# Reading a nanobody interface, substitution by substitution

The target is an MSP domain-containing protein from Thermoprotei: MGVPEISIERTRSGIRITNRSRDRVRIISVSLSYRYTVASTSSRSDQPYASRIGSEKSSLMRDLDPGSSIDIDFDLPEMLVSAEVVVERGKERHVVSRSFV

The binder starts as this nanobody: EVQLVESGGGVVQPGGSLRLSCAASGFTGSRPNLYWYRQAAGIERELIAAILNDGTAKYVDSVKGRFTISRDNSENTMYLQMNSLRAEDTGLYYCARQRFGIANSWRPDVGTVSWGQGTLVTVSS

Folding the sequences together gives this model.
Amino acid sequence: MGVPEISIERTRSGIRITNRSRDRVRIISVSLSYRYTVASTSSRSDQPYASRIGSEKSSLMRDLDPGSSIDIDFDLPEMLVSAEVVVERGKERHVVSRSFV
Amino acid sequence: EVQLVESGGGVVQPGGSLRLSCAASGFTGSRPNLYWYRQAAGIERELIAAILNDGTAKYVDSVKGRFTISRDNSENTMYLQMNSLRAEDTGLYYCARQRFGIANSWRPDVGTVSWGQGTLVTVSS
Repeated sequence: MGVPEISIERTRSGIRITNRSRDRVRIISVSLSYRYTVASTSSRSDQPYASRIGSEKSSLMRDLDPGSSIDIDFDLPEMLVSAEVVVERGKERHVVSRSFV
Repeated sequence: EVQLVESGGGVVQPGGSLRLSCAASGFTGSRPNLYWYRQAAGIERELIAAILNDGTAKYVDSVKGRFTISRDNSENTMYLQMNSLRAEDTGLYYCARQRFGIANSWRPDVGTVSWGQGTLVTVSS
């Protein structure tokens, strides 16, 4: 079997993962990459803050029927950079990724 | 950095009331799910109430009808109004926010939750 068709879409409060394949899958984990700011160590007065990239991973272990979706909230959804979802169909695991920038 | 600060705890008699506050600072443009937990001595923290990002409020049965959770979005402050307090309500009350998790989850994954320091409520009897 090929890679199951999984879509990852941005929402107002995070992301939506949809199983667009014909088979039930299991969402093993979701990893979100996001931009955050820290106080800048630069002496430039017009750039008091610096951007960094962080990541956060959650193990879901959640079954998802064909056509079904699961929404994932993140507390700074506007800062999301990308998502990586590990899915399992049968005994095979696949990684599905989406960049939002 | 996002910080949670609880306040409003104290000593009250059974049947009394208290209003707890949780100030959430350090973020803009988002409305996280917010939760109240409590912890009696020797027991793990228990979820008692939630206010979700869509404004939905939920409660465990033991506080339903006595406690009311609310949010003031202009100050990013959550409140817990506690009425008809009982001795078994004694404990350390924590506010918590969901950083990352399944949407509209009444029971968040505690590994993805940020905690405040707690505020003590004592109901004497």

Numbering runs sequentially along each chain rather than by an antibody scheme. All structures and binding changes here are a computational model's predictions, not experimental observations.

The site centers on two target stretches, E56 to R62 and I70 to L76, which mix hydrophobic and charged side chains. The nanobody's CDR3 loop runs along the second, its R99, G101 and A103 pairing backbone to backbone with target D75, D73 and D71. Each design below is built on the running best, initially the starting nanobody, and compared with it.

## R97H/Q98Y/G101V

How does CDR3 fare with histidine, tyrosine and valine here? Predicted affinity decreases. Originally, binder R97 forms a salt bridge with target D75, Q98 grazes the site, and G101 pairs with target D73. The variant cannot be placed reliably, so a lost charge pair and crowding by valine are only possible explanations.

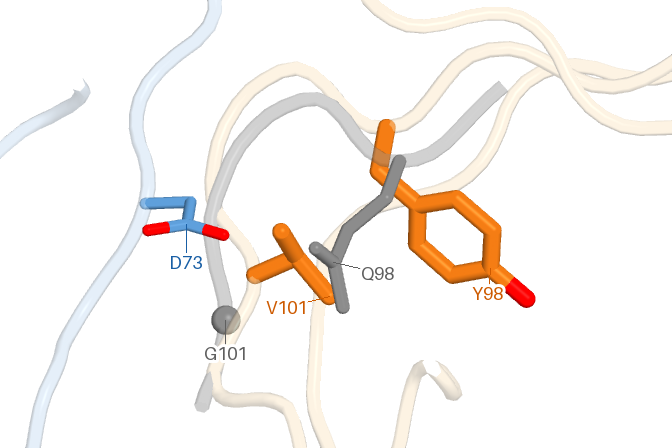
G101V and Q98Y near target D73, with old side chains in gray, new ones in orange and target residues in blue. Only one of the repeated predictions is pictured each time, with dashes for its possible hydrogen bonds; the text counts only contacts that most of the models share.

## Q98Y/F100D

What if the same tyrosine comes with aspartate at 100? The calculation strongly disfavors it. Binder F100 rests against target V30, L32, I72, F74 and E56 through S58. No trustworthy complex emerges for the variant, but burying a charge in this partly hydrophobic patch is likely costly. Q98Y may contribute too.

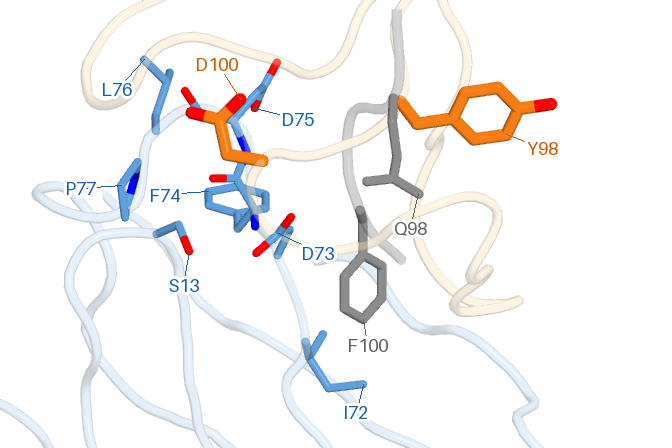
F100D and Q98Y, overlaid on the earlier complex, beside target S13 and I72 through P77.

## G29R/A103S

What do an arginine in CDR1 and a serine in CDR3 do? This design scores far above the start and becomes the running best. Binder S103 keeps alanine's backbone pairing and adds hydrogen bonds to target D73 and the backbone of D71. Binder R29 only brushes target D75, while binder D109 gains a hydrogen bond to target S58. A small hydroxyl plausibly suits this acidic edge, though neither substitution is tested alone.

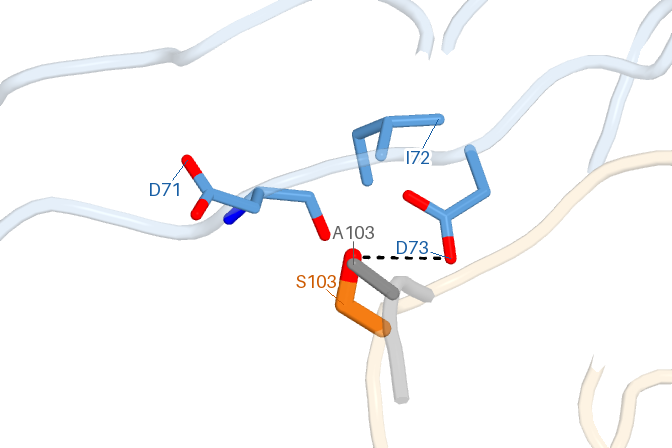
A103S beside target D71, I72 and D73.

## F100I/S103A

What follows from isoleucine at 100 and a return to alanine at 103? Predicted affinity is lower. Binder I100 no longer reaches target V30 or F74, and A103 gives up serine's extra hydrogen bonds. Either loss could matter, and new contacts from binder R99, including a salt bridge to target D75, apparently do not compensate.

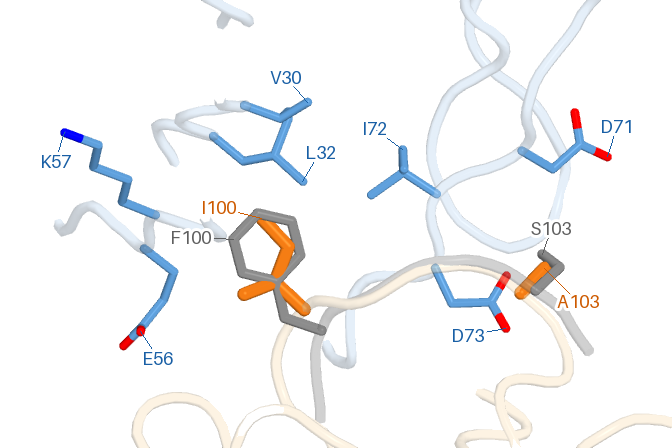
F100I and S103A with target V30, L32, E56, K57 and D71 through D73.

## R99L/G101L

How are leucines at 99 and 101 received? The design scores far below the running best. Leucine cannot reproduce the salt bridge from binder R99 to target E56, and at 101 it may crowd the backbone pairing with target D73. Both ideas are inferences, since the variant's placement is uncertain.

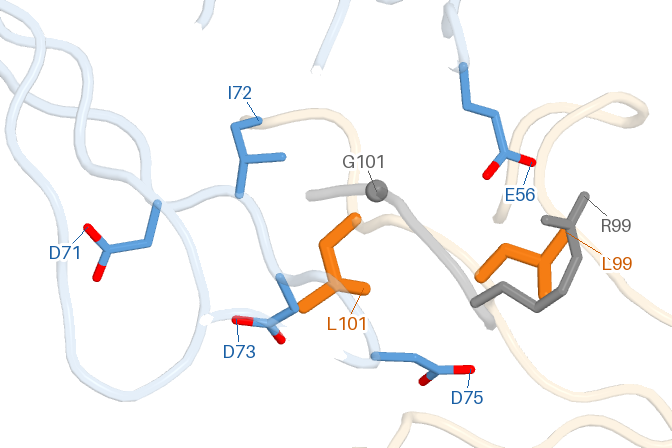
R99L and G101L, superposed on the earlier complex, near target E56, D73 and D75.

## R99S/G101D

And polar residues at those positions? Predicted affinity decreases sharply. Binder S99 hydrogen-bonds to target E56, but the salt bridge and the backbone bond to target D75 disappear. Binder D101 still pairs with target D73, yet sets a negative charge beside an acidic residue, where repulsion is likely.

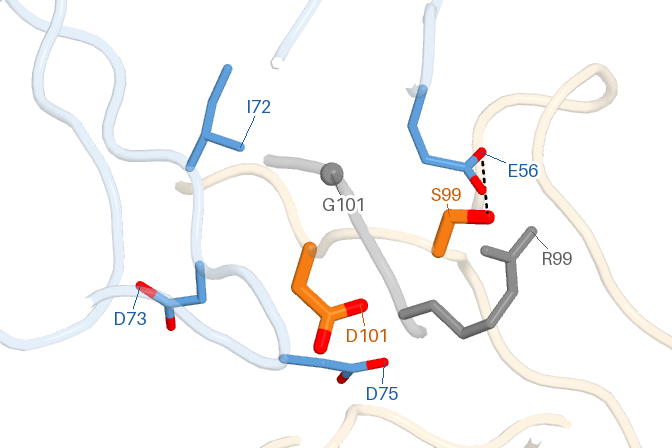
R99S and G101D with target E56, I72, D73 and D75.

## Q98N/I102V/D109L

What happens when two side chains shorten and an aspartate becomes leucine? The combination is heavily disfavored by the calculation. In the running best, binder I102 lies against target L60, R62 and I70, while binder D109 hydrogen-bonds to target S58 and the backbone of S59. Leucine's side chain cannot make such bonds, but without a dependable structure the cause stays open.

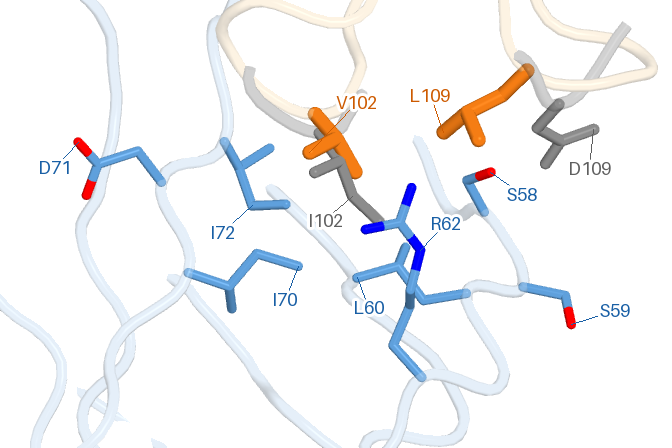
I102V and D109L near target S58, S59, L60, R62 and I70.

## I102V/S105D/G111S

How does that valine do alongside aspartate at 105 and serine at 111? Predicted affinity increases, and all three substitutions carry forward. Binder D105 forms a salt bridge with target R62, where serine had no lasting contact. Binder V102 still meets target L60 and I70, and binder S111 skims target K57. The new charge pair is the likeliest contributor, although it is not isolated.

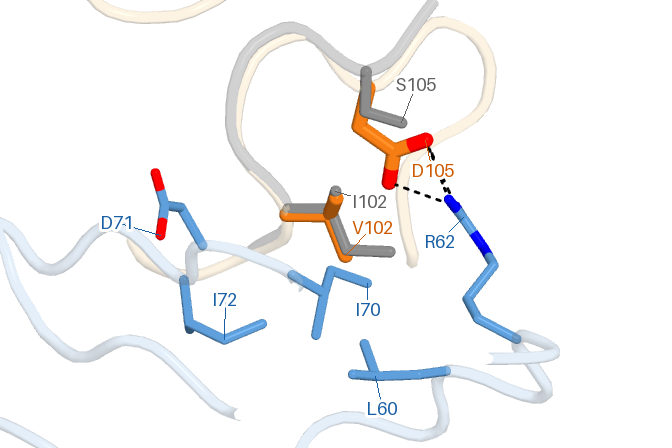
I102V and S105D beside target L60, R62 and I70.

## R107Y/T112Q

What about tyrosine and glutamine later in the loop? This design scores below the running best. Binder Y107 loses arginine's faint contact with target R62, and binder Q112 trades threonine's packing against target S58 for a hydrogen bond to the K57 backbone. Binder D109 also lets go of target S58 and S59, suggesting that the loop is disturbed.

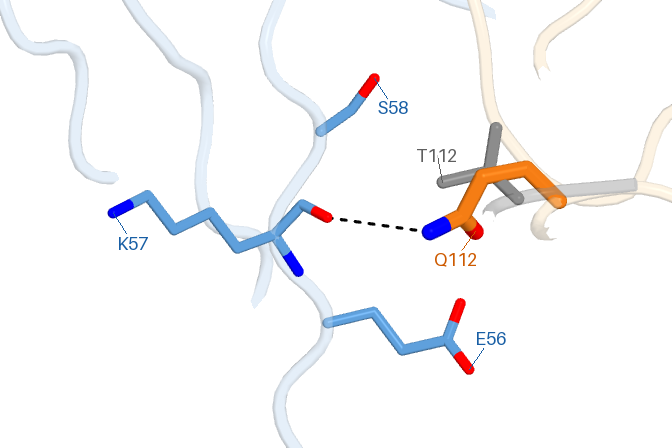
T112Q beside target E56, K57 and S58.

## F27L/R99G

What comes of leucine in CDR1 with glycine at 99? Predicted affinity is much lower. Beforehand, binder F27 leans on target L76 and binder R99 bridges to target E56. Glycine removes that charge and may loosen the loop, though the model offers no reliable arrangement to confirm it.

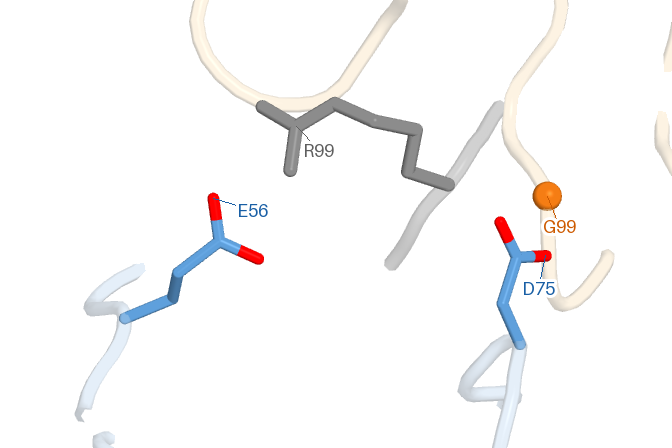
R99G, laid over the earlier complex, with target E56 and D75.

## R99I/S103T

How do branched side chains fare at 99 and 103? They are strongly disfavored by the calculation. Binder T103 preserves serine's hydrogen bonds and adds packing against target D73. Binder I99 keeps the backbone bond to target D75 but loses the salt bridge to E56, which looks like the main cost.

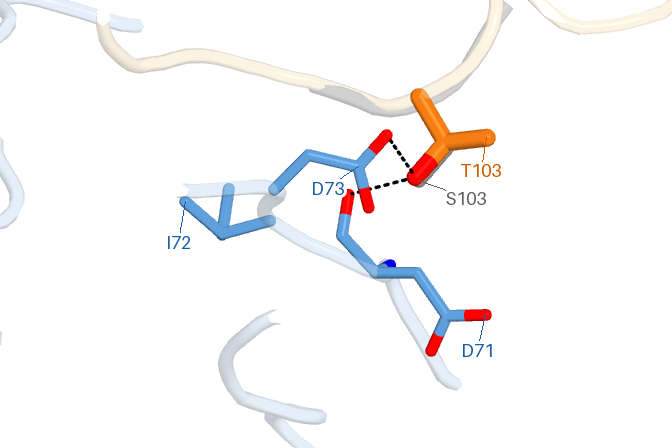
S103T with target D71, I72 and D73.

## R99T/S103R/S111P

What if arginine leaves 99 and appears at 103, with proline at 111? Predicted affinity decreases. Binder R103 forms salt bridges with target D71 and D73 and a hydrogen bond to S13. However, binder T99 loses the bridge to target E56, and binder P111 makes no lasting contact. The new charge pairs may offset only part of the cost.

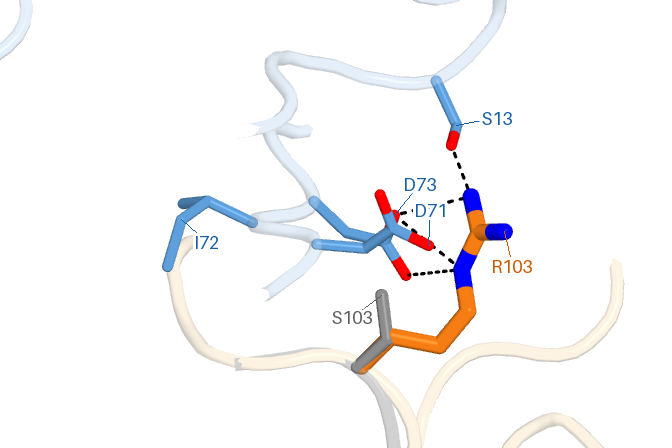
S103R among target S13, D71, I72 and D73.

## F100L/T112N

Where do leucine at 100 and asparagine at 112 leave the design? It scores below the running best. Binder L100 misses target V30 and I72, consistent with filling the patch less fully than a ring. Binder N112 adds hydrogen bonds to target E56, K57 and S58, but binder D109 loses its own, and binder V102 slips off target L60.

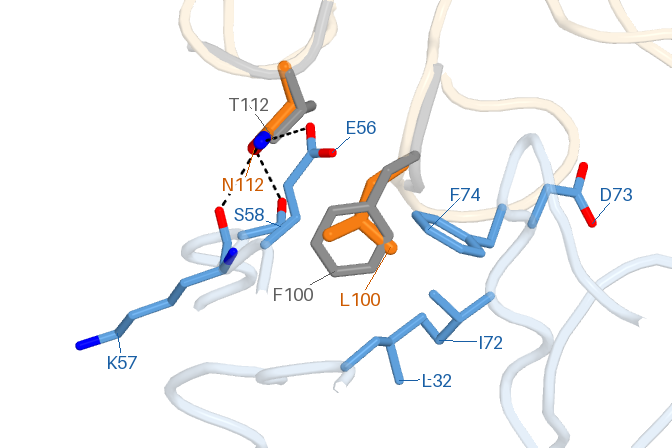
F100L and T112N with target L32, E56 through S58 and I72 through F74.

## N53K/S111T

What does lysine in CDR2 do, together with threonine at 111? Predicted affinity is higher, making this the running best. Binder N53 had only a glancing contact with target D73, whereas the longer, positive K53 packs against it and forms a salt bridge. Binder T111 merely grazes target E56, so lysine is the more probable cause.

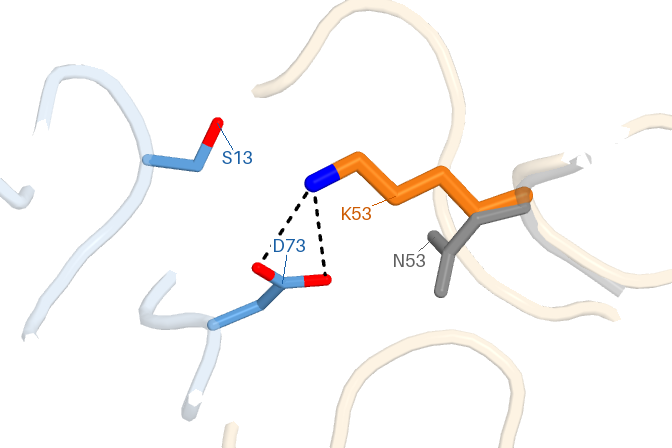
N53K near target S13 and D73.

## R29K/T112P

How about lysine at 29 and proline at 112? The design scores far below the running best. Binder K29 loses arginine's light contacts with target S13, F74 and D75. Binder P112 no longer packs against target S58, and binder D109 loses its hydrogen bonds. Proline's constrained backbone may reshape this end of the loop.

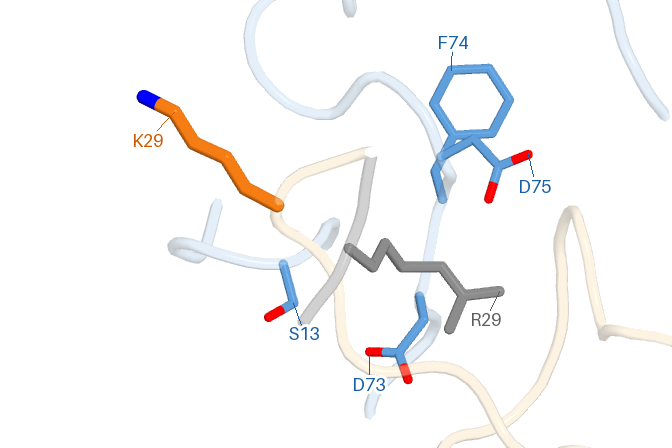
R29K with target S13, D73, F74 and D75.

## Q98P/R99H/D105V

What results from proline, histidine and valine in CDR3? Predicted affinity decreases greatly. The substitutions replace the binder's salt-bridge partners for target E56 and R62, and proline could distort the neighboring backbone pairing. The variant's modelled position is too uncertain to separate these effects.

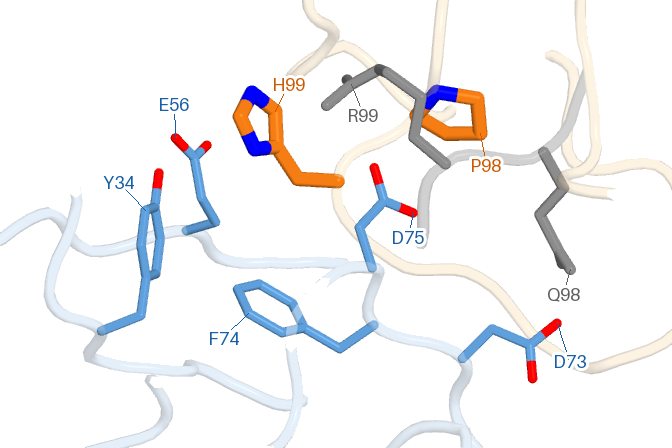
R99H and Q98P near target Y34, E56 and D73 through D75.

## T28W/R99N

How does tryptophan in CDR1 combine with asparagine at 99? The calculation disfavors the pair by a wide margin. Binder T28 hydrogen-bonds to the backbone of target D75 and rests against L76, while tryptophan holds neither. Binder N99 loses target E56 and D75 and only brushes S58 and S59, suggesting a shifted binding arrangement.

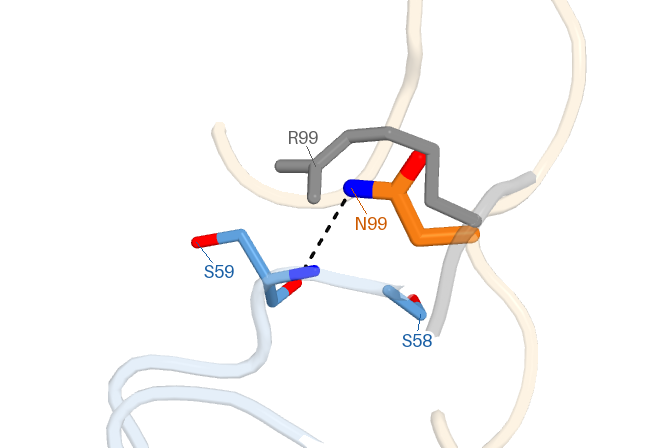
R99N near target S58 and S59, with the old binder overlaid on the new complex.

## F100I/D105E

What if 100 stays hydrophobic and 105 stays acidic, as isoleucine and glutamate? Predicted affinity is far lower. Binder E105 retains the salt bridge to target R62, but binder I100 again misses target V30 and F74, and binder D109 loses its hydrogen bonds. The missing ring is a plausible cause, though the longer acid may also strain the loop.

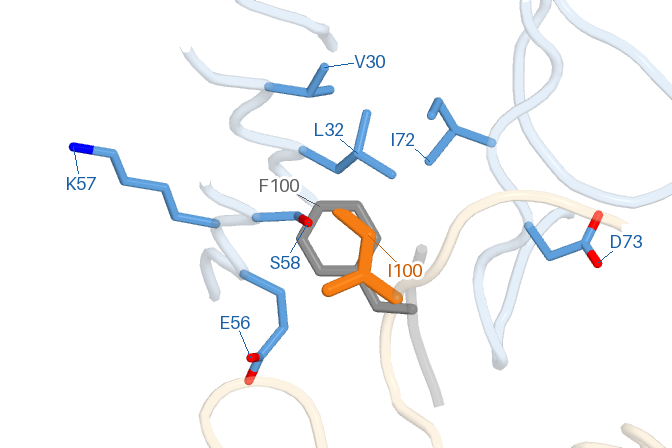
F100I with target V30, L32, E56 through S58, I72 and D73.

## The overall best design

The best design carries G29R/N53K/I102V/A103S/S105D/G111T, and its predicted affinity is far higher than the start's. Its interface is modelled with confidence.

Its sequence is: EVQLVESGGGVVQPGGSLRLSCAASGFTRSRPNLYWYRQAAGIERELIAAILKDGTAKYVDSVKGRFTISRDNSENTMYLQMNSLRAEDTGLYYCARQRFGVSNDWRPDVTTVSWGQGTLVTVSS

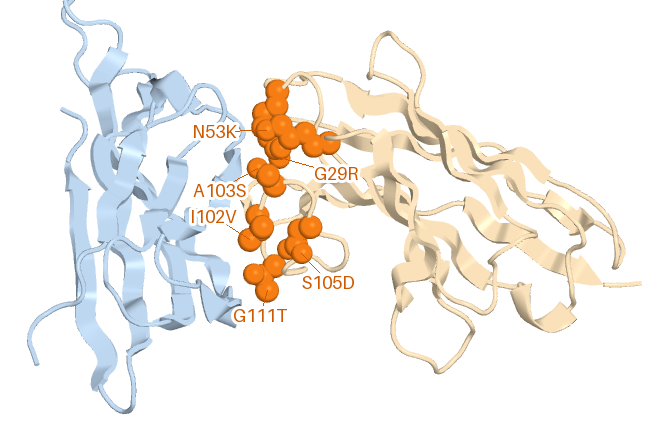
The whole final complex, with the target pale blue, the binder pale orange and side chains that differ from the start as orange spheres.

## What this target wants from a binder

The predictions favor a CDR3 whose backbone pairs with target D71, D73 and D75. Along it, they favor arginine at 99 for target E56, phenylalanine at 100 for the patch around target V30, L32, I72 and F74, and glycine at 101. An aliphatic residue at 102 covers target L60 and I70, and serine at 103 supplies hydrogen bonds to the acidic edge.

Around this core, the favored designs match charges: binder K53 with target D73, binder R97 with target D75, and binder D105 with target R62. Binder D109 and T112 hold the region around target S58, and binder T28 meets target D75 and L76.

The predictions argue against replacing binder R99 or F100, adding a side chain at 101, or altering T112, whose replacements all coincide with the loss of D109's hydrogen bonds. Extra contacts do not necessarily repay the loss of existing ones. Because every design changes several residues together, these preferences are inferences from the pattern across designs.